The site considered here, on a bacterial ERF family protein, poses a mixed chemical problem: a binder must cover aliphatic side chains and tyrosine rings while accommodating the charged groups around them. All structures and binding effects described below are computed, and none is measured.

Target sequence: MSEIIKVLSTIQQKIKAKKDAKNKFAKYEYRTIESILENYKKASEGLETTLTFSEKILCDFDGKIILEATAILQKANESISSNAIVEIDYNHKGMSKEQIWGTASTYAKKRAVSSLLCLDDSEDDPDSLDNDENPNSNSLVDEIKNLAKINNVAIEQILKCEKLKSLENAKPEQLHKILDNLRS

Starting minibinder, 67 residues: VTIEFTLSELAELRISLTMRALMLVAEMDKTHKDESKADYFAYLYEQFNKTERLHRKVSAAYKEAAQ

Backbone model:
């Protein structure tokens, strides 16, 4: 078992062990990214790890943006990551463009890091019964199919150009490349 | 009452619910440390949970229809 996987497992267990500390006043399980990072620092004490984030625009079609946030746990030369995708309408009239970007960025980061660290401790919370709805490679495949249809590009031609047997079995990196190409 | 949606309509609903969730989060972020606005935060949190529940329903319907 890789060292990074053992370290991740240790962090996940330590974070879950603090679950009962919030029962008395935790009517709202609203976590800020700052509180998540604080809990991470306590759980990772002595493990010599770092937790960082990156962001990437996967698609920008007339202000309909797919934003990906990635949370990255690193120790020495090893890393493990988890991502989350947020679909936004950058032309939305109810928020300024700065509010849209700032809020979407924070929202995506919180989802990515919560997945990586298993901070989803709401299995007993009725409002979170459906936790398996996530932005994953299937979401990317669906977006590629939609963009291809809009651009009148046959899926078979995309598969031929990328030397793929199917979109559903493609790696996320390949799916991002296909999305980039369809945007051009 | 039962309403039928196209795949395109489900996609529009999904992104609309996302934008509402972002607006609610932006306001919750401004108010969660202000005890004088605790009732307002509780309202925002309730609306956010309802929005996320609807988003999950629409997303599940989209996935089913896209098969």
């Amino acid at each position: 078992m890789s060292e990074i996987i053992k370290v991740l497992s240790t962090i996940q267990q330590k974070i879950k062990a603090k679950k009962d500390a919030k029962n008395k006043f935790a009517k709202y399980e609203y976590r800020t990214i700052e509180s998540i990072l604080e809990n991470y620092k306590k759980a990772s004490e002595g493990l010599e790890t770092t937790l960082t984030f990156s962001e990437k625009i996967l698609c920008d079609f007339d202000g309909k943006i797919i934003l990906e946030a990635t949370a990255i746990l690193q120790k020495a030369n090893e890393s493990i990551s988890s991502n989350a995708i947020v679909e936004i309408d950058y032309n939305h009239k109810g928020m300024s463009k700065e509010q849209i970007w700032g809020t979407a960025s924070t929202y995506a980061k919180k989802r990515a890091v919560s997945s990586l660290l298993c901070l989803d401790d709401s299995e007993d919370d009725p409002d979170s019964l459906d936790n398996d709805e996530n932005p994953n490679s299937n979401s990317l495949v669906d977006e590629i199919k939609n963009l291809a249809k809009i651009n009148n590009v046959a899926i078979e031609q995309i598969l031929k150009c990328e030397k793929l047997k199917s979109l559903e079995n493609a790696k996320p990196e390949q799916l991002h490349k296909i999305l980039d190409n369809l945007r051009s | 009452v039962t309403i039928e949606f196209t795949l395109s309509e489900l996609a529009e609903l999904r992104i609309s619910l996302t934008m509402r969730a972002l607006m609610l989060v932006a306001e919750m972020d401004k108010t969660h440390k202000d005890e004088s606005k605790a009732d307002y935060f509780a309202y925002l949190y309730e609306q956010f949970n309802k929005t996320e529940r609807l988003h999950r329903k629409v997303s599940a319907a989209y996935k089913e229809a896209a098969q």

The binder's first helix lies across a strand, a helix and neighbouring loops of the target, while its second helix meets target Tyr28, Tyr30 and Tyr107. Each trial makes one substitution in the incumbent, the best design so far, and is compared with it.

Once p.Lys50Arg is made, the binder is predicted to grip the target about as tightly as the incumbent does. The pose shifts, but neither basic side chain makes a lasting contact from this second-helix position. Lys50 stays.

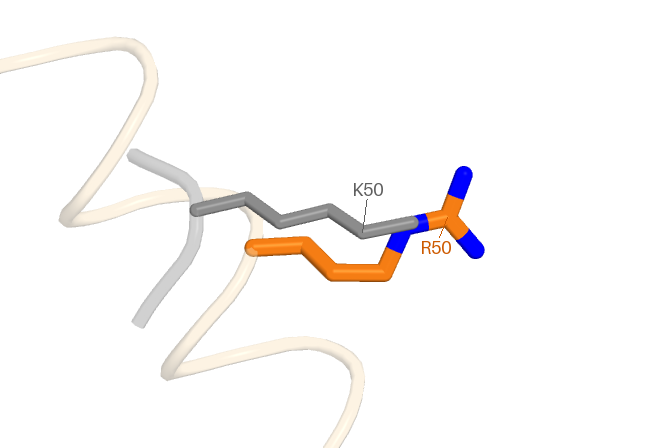
The p.Lys50Arg site, with the old side chain gray and the new one orange; target residues, blue in close-ups, are too distant to appear here. Throughout, dashed lines are the polar contacts of just the one model drawn; the discussion ignores those that don't recur across predictions.

The modelled interface after p.Asn49Tyr is plausibly as stable as before. Asparagine rests against target Asp127, whereas tyrosine, in a shifted pose, meets Asp125 and Pro126. Binder Glu52 also gains a salt bridge to target Arg111, but the exchange brings no evident advantage and is not kept.

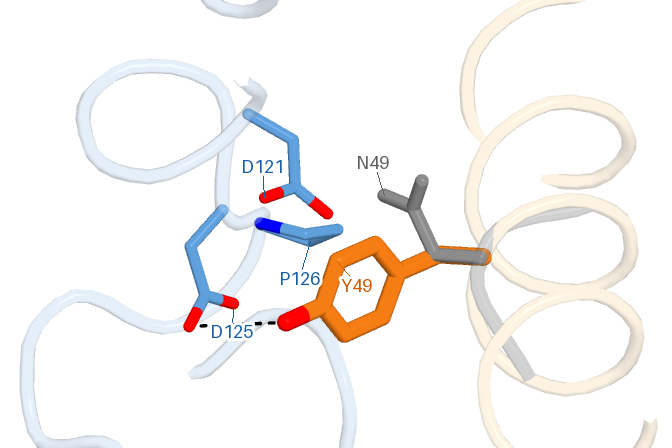
The p.Asn49Tyr site with target Asp121, Asp125 and Pro126, the old binder superposed on the new pose.

Here p.Leu22His is examined, and predicted binding is diminished by it. Leucine on the first helix sits among target Met95, Thr103, Ala104 and Tyr107; with histidine, the binder cannot be placed reliably. A polar imidazole probably suits this largely nonpolar patch poorly, and Leu22 remains.

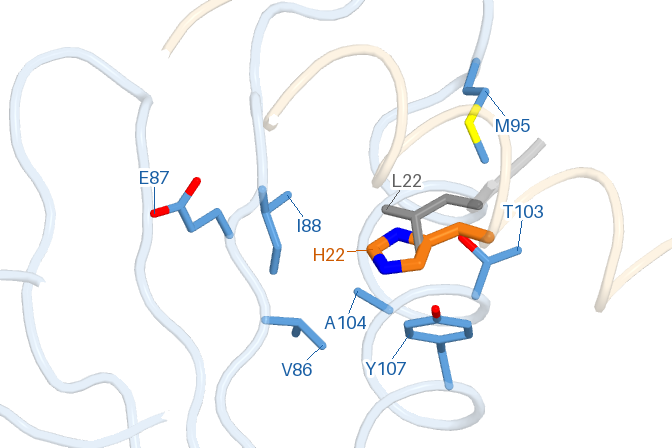
The p.Leu22His site amid target residues including Met95, Thr103, Ala104 and Tyr107.

With p.Lys30Arg, the binder is expected to hold the target about as firmly as the incumbent does. Neither residue engages the target steadily, and the loss of contact between binder Ile15 and target Ile88 has no apparent cost. Lys30 is retained.

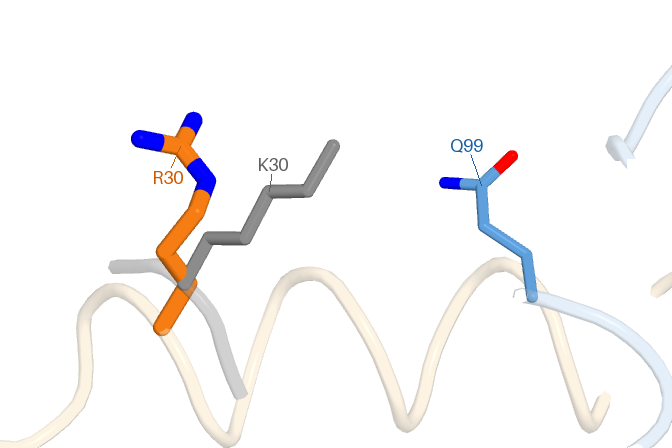
The p.Lys30Arg site with target Gln99.

After p.Ala42Ile, the computed interface is plausibly no more or less stable. Both side chains lie against target Tyr28, but binder Phe41 loses its contact with that ring, which may offset the added hydrocarbon. Ala42 stays.

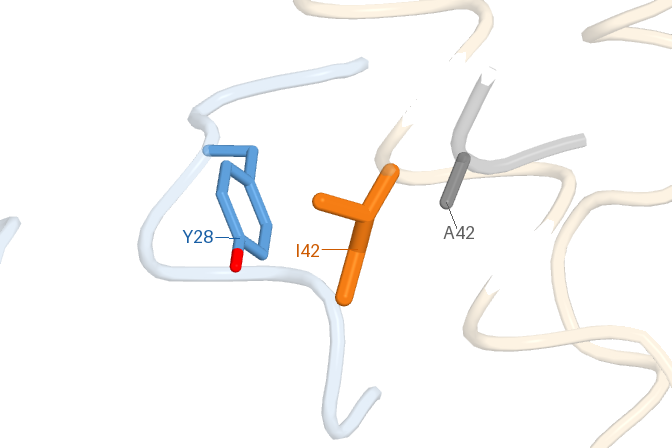
The p.Ala42Ile site beside target Tyr28.

The next trial examines p.Asp29Met, which greatly diminishes predicted binding. Aspartate on the first helix hydrogen-bonds to target Tyr30, while the methionine variant finds no dependable binding position. Replacing a short carboxylate with a longer nonpolar chain may remove a polar anchor or crowd the site. Asp29 is kept.

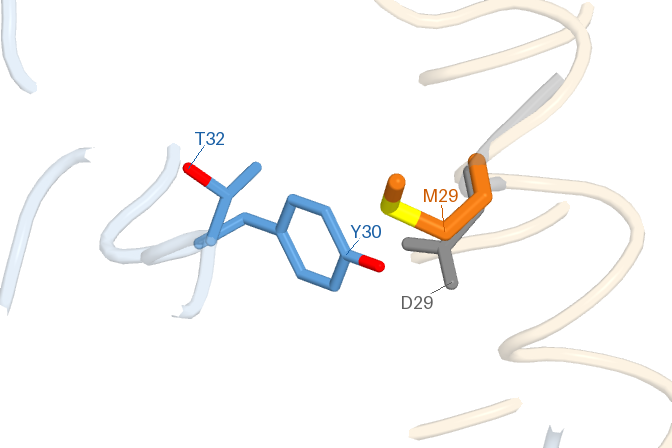
The p.Asp29Met site with target Tyr30 and Thr32, the variant superposed on the earlier pose.

Once p.Phe48Gln is made, the predicted grip is about as tight as the incumbent's. Phenylalanine leans on target Tyr107, which glutamine only grazes, and binder Tyr45 loses its packing against target Tyr30. The contacts do not explain why these losses are tolerated. Phe48 remains.

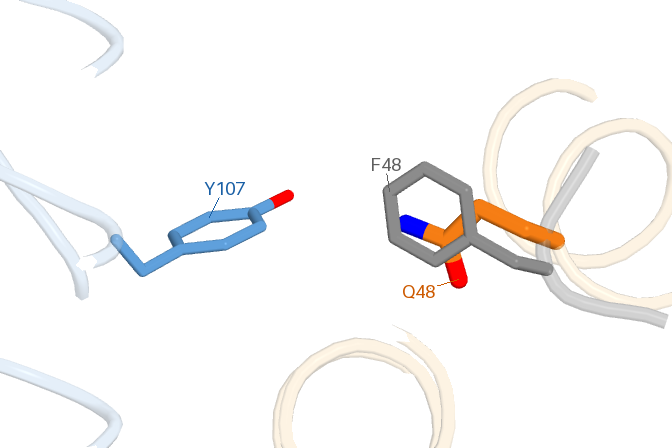
The p.Phe48Gln site beside target Tyr107.

The interface modelled with p.Ala60Asn is plausibly as stable as before. Neither side chain has a persistent partner this far along the second helix. A salt bridge appears between binder Arg56 and target Asp125 without evident benefit, and the incumbent stands.

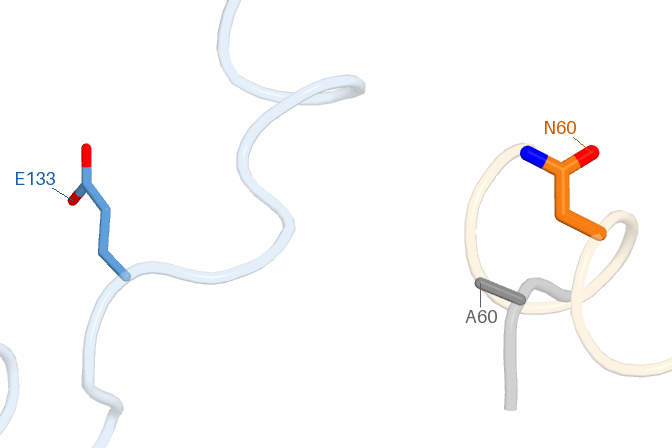
The p.Ala60Asn site with target Glu133.

Here p.His32Ile is examined, and computed binding is enhanced by it. Histidine, late in the first helix, contacts target Tyr30 and Thr32; isoleucine keeps the threonine contact and reaches target Phe25. Elsewhere, binder Ala38 meets target Lys24 and binder Ala42 leaves target Tyr28. A branched hydrocarbon may suit this aromatic loop better than imidazole does. The substitution is carried forward.

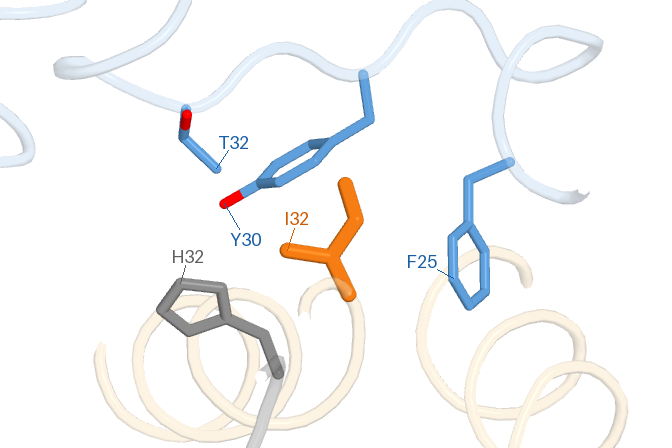
The p.His32Ile site with target Phe25, Tyr30 and Thr32.

With p.Met23Val, the binder is expected to grip about as tightly as the new incumbent. Valine preserves the contact with target Met95, suggesting that methionine's length is unnecessary, although binder Ala38 parts from target Lys24. Met23 stays.

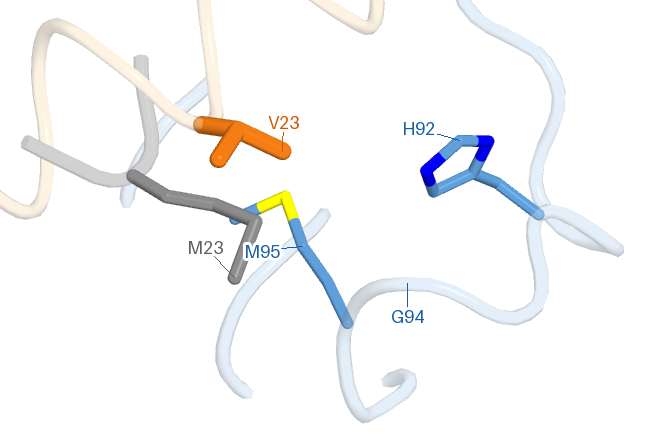
The p.Met23Val site with target His92, Gly94 and Met95.

After p.Asp34Ala, the modelled interface is plausibly unchanged in stability. This binder loop aspartate only brushes target Phe25, and alanine has no regular partner. Binder Ala42 regains target Tyr28 while binder Ala38 loses target Lys24 and Phe25, perhaps an even trade. Asp34 is retained.

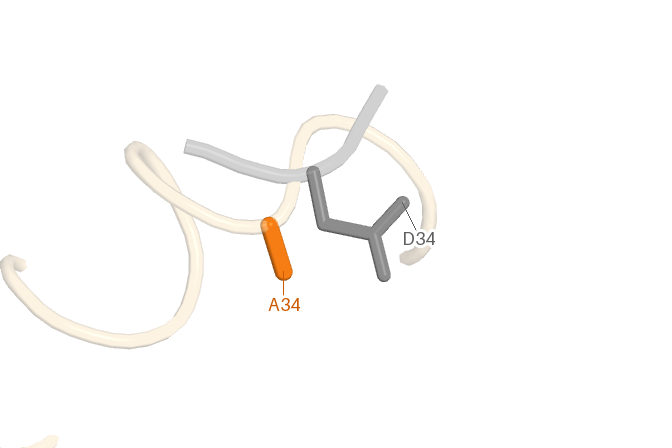
The p.Asp34Ala site, with no target residue near enough to draw.

When p.Arg53Asn is examined, predicted binding is essentially unaffected. Arginine makes only marginal contact with target Asp124 in the incumbent, so the shorter, neutral asparagine probably gives up little by losing it. Arg53 remains.

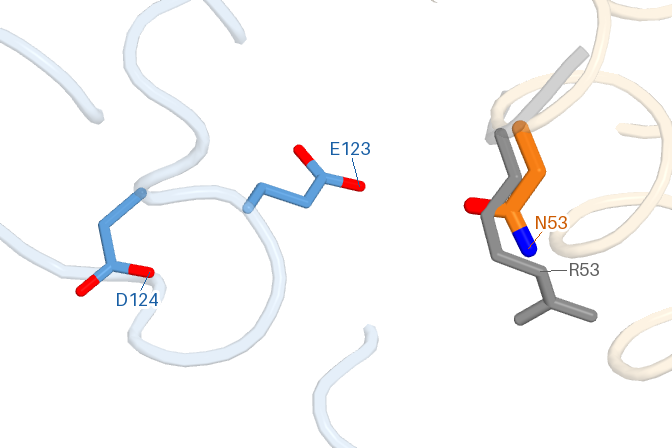
The p.Arg53Asn site with target Glu123 and Asp124.

Once p.Val25Phe is made, the binder is predicted to grip the target more tightly than the incumbent does. Valine touches only target Tyr107, whereas phenylalanine spans Thr106, Tyr107 and Lys110 on the target helix, probably covering more nonpolar surface, including the lysine's hydrocarbon stem. Binder Glu35 gains a salt bridge to target Lys24 as binder Ala38 leaves it. Binder Ala42 returns to target Tyr28, and binder Tyr45 moves its hydrogen bond from the backbone of target Glu29 to that of Tyr28. This variant becomes the incumbent.

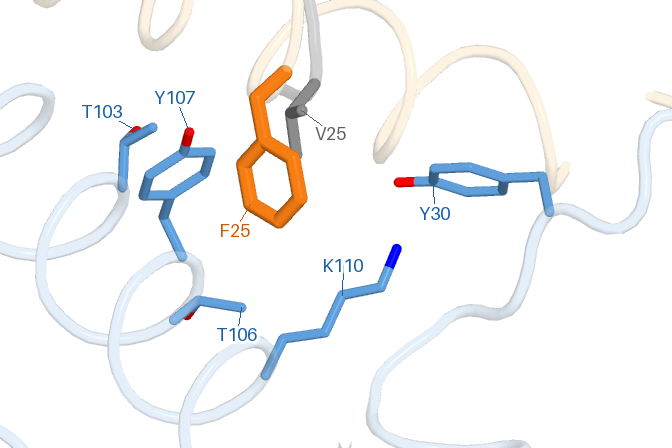
The p.Val25Phe site with target Tyr30, Thr103, Thr106, Tyr107 and Lys110.

The computed interface after p.Ala21Ile is plausibly more stable. Alanine makes no sustained contact, but isoleucine reaches target Tyr107, one helical turn from binder Phe25. The pose shifts, and salt bridges from binder Glu35, Arg53 and Arg56 to target Lys24, Asp124 and Glu123, respectively, disappear. Fuller enclosure of the tyrosine appears to outweigh them, and Ile21 is adopted.

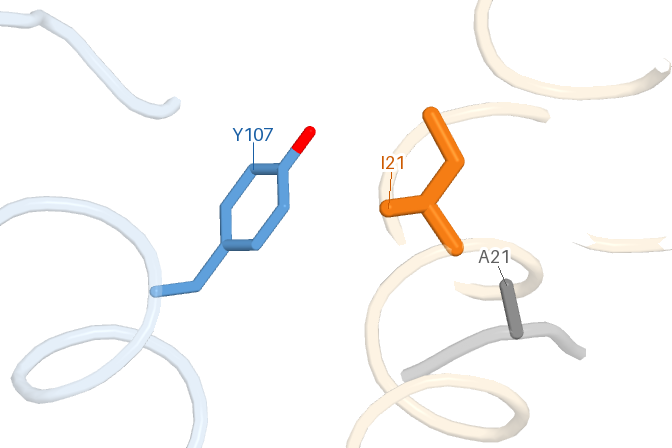
The p.Ala21Ile site beside target Tyr107.

Here the reversion p.Phe25Val is examined, and predicted binding is sharply diminished. In a shifted pose, valine keeps target Thr103 and Tyr107 but loses Thr106 and Lys110, and binder Ile32 leaves target Tyr30. Binder Leu22 regains target Met95 and binder Asp29 hydrogen-bonds to target Tyr30, without making up the loss. The ring's reach thus seems important with Ile21 present too, and binder Phe25 stays.

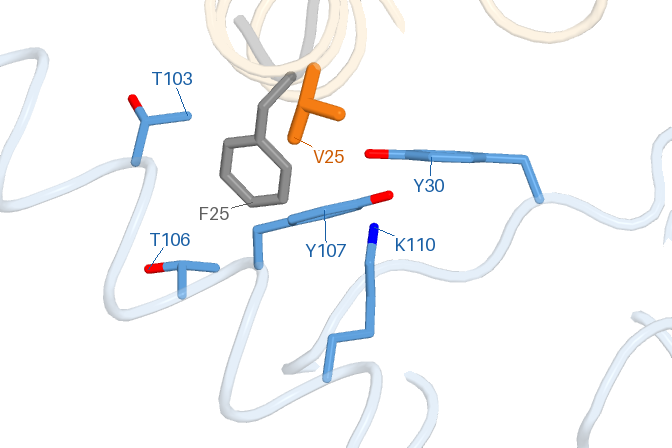
The p.Phe25Val site with target Tyr30, Thr103, Thr106, Tyr107 and Lys110.

With p.Thr18Ser, the binder is expected to hold the target more tightly than the incumbent does. Threonine scarcely reaches target Val86 and Glu87; serine settles against Glu87 and hydrogen-bonds to its backbone. As the pose adjusts, target Glu87 also gains packing from binder Arg14 and a hydrogen bond from binder His55, while binder Leu22 meets target Val86. Removing a methyl group may let the helix approach this strand more closely. Ser18 is carried forward.

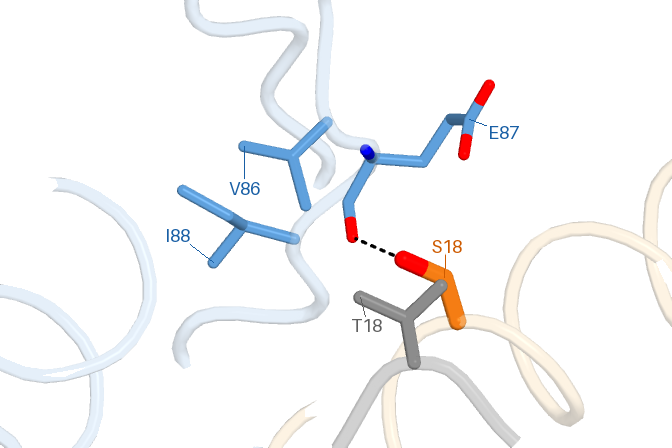
The p.Thr18Ser site with target Val86, Glu87 and Ile88.

After p.Arg14Glu, the modelled interface is plausibly as stable as before. Both residues lie against target Glu87, but a salt bridge gives way to neighbouring negative charges. The pose shifts, and the contacts do not reveal why no penalty follows. Arg14 is retained.

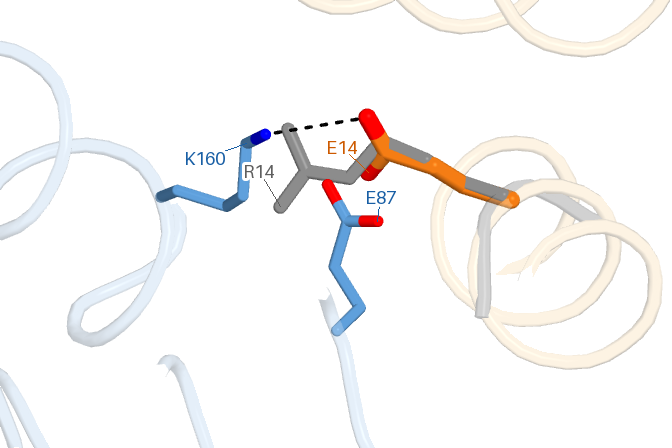
The p.Arg14Glu site with target Glu87 and Lys160, the old binder superposed on the new pose.

When p.Met23Glu is examined, computed binding is essentially unaffected. In a shifted pose, glutamate keeps the contact with target Met95 and adds a hydrogen bond to target His92, which may merely repay the cost of partly desolvating a carboxylate. Met23 remains.

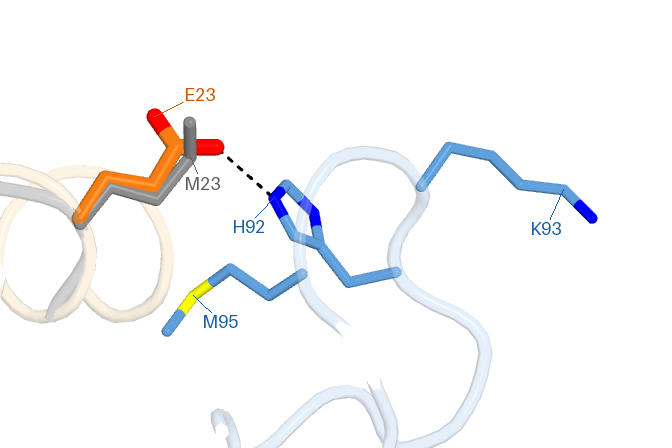
The p.Met23Glu site with target His92, Lys93 and Met95, the old binder superposed on the new pose.

The best design overall combines p.Thr18Ser, p.Ala21Ile, p.Val25Phe and p.His32Ile. Its interface is confidently modelled, and it is predicted to bind far better than the starting design.

Final sequence: VTIEFTLSELAELRISLSMRILMLFAEMDKTIKDESKADYFAYLYEQFNKTERLHRKVSAAYKEAAQ

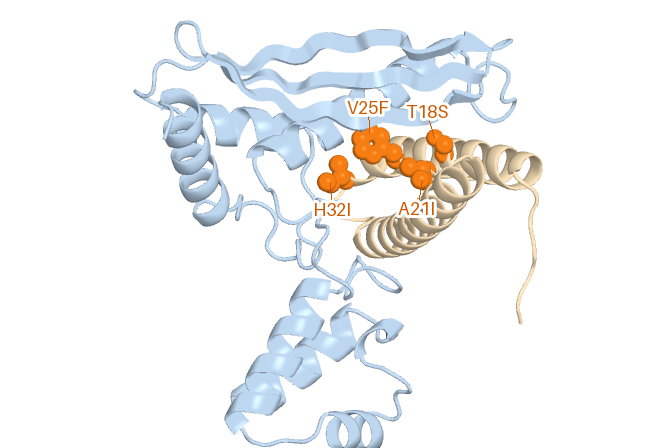
The final complex, with the target pale blue, the binder pale orange and side chains that differ from the start as orange spheres.

The predictions favor a binder whose first helix presents a largely nonpolar face: leucine at 22, with isoleucine at 21 and a large aromatic at 25, around target Tyr107, and a branched hydrocarbon at 32 beside target Tyr30 and Thr32. They also favor a small hydroxyl residue at 18, able to reach the backbone of target Glu87. Aspartate is preferred to methionine at binder position 29, although in the final model it lacks its original hydrogen bond and sits near like-charged target Glu34, so the reason is uncertain. Binder Glu12, Ile15 and Met19 along the target strands, and binder Phe41, Tyr45 and Glu52 at the target tyrosines, provide further contacts that no substitution tests.

The changes to avoid, on these predictions, are histidine at binder position 22, methionine at 29 and shrinking 25 to valine. Positions 14, 23, 42, 48 and 49 tolerate the replacements tried, and altering peripheral charges brings no computed gain.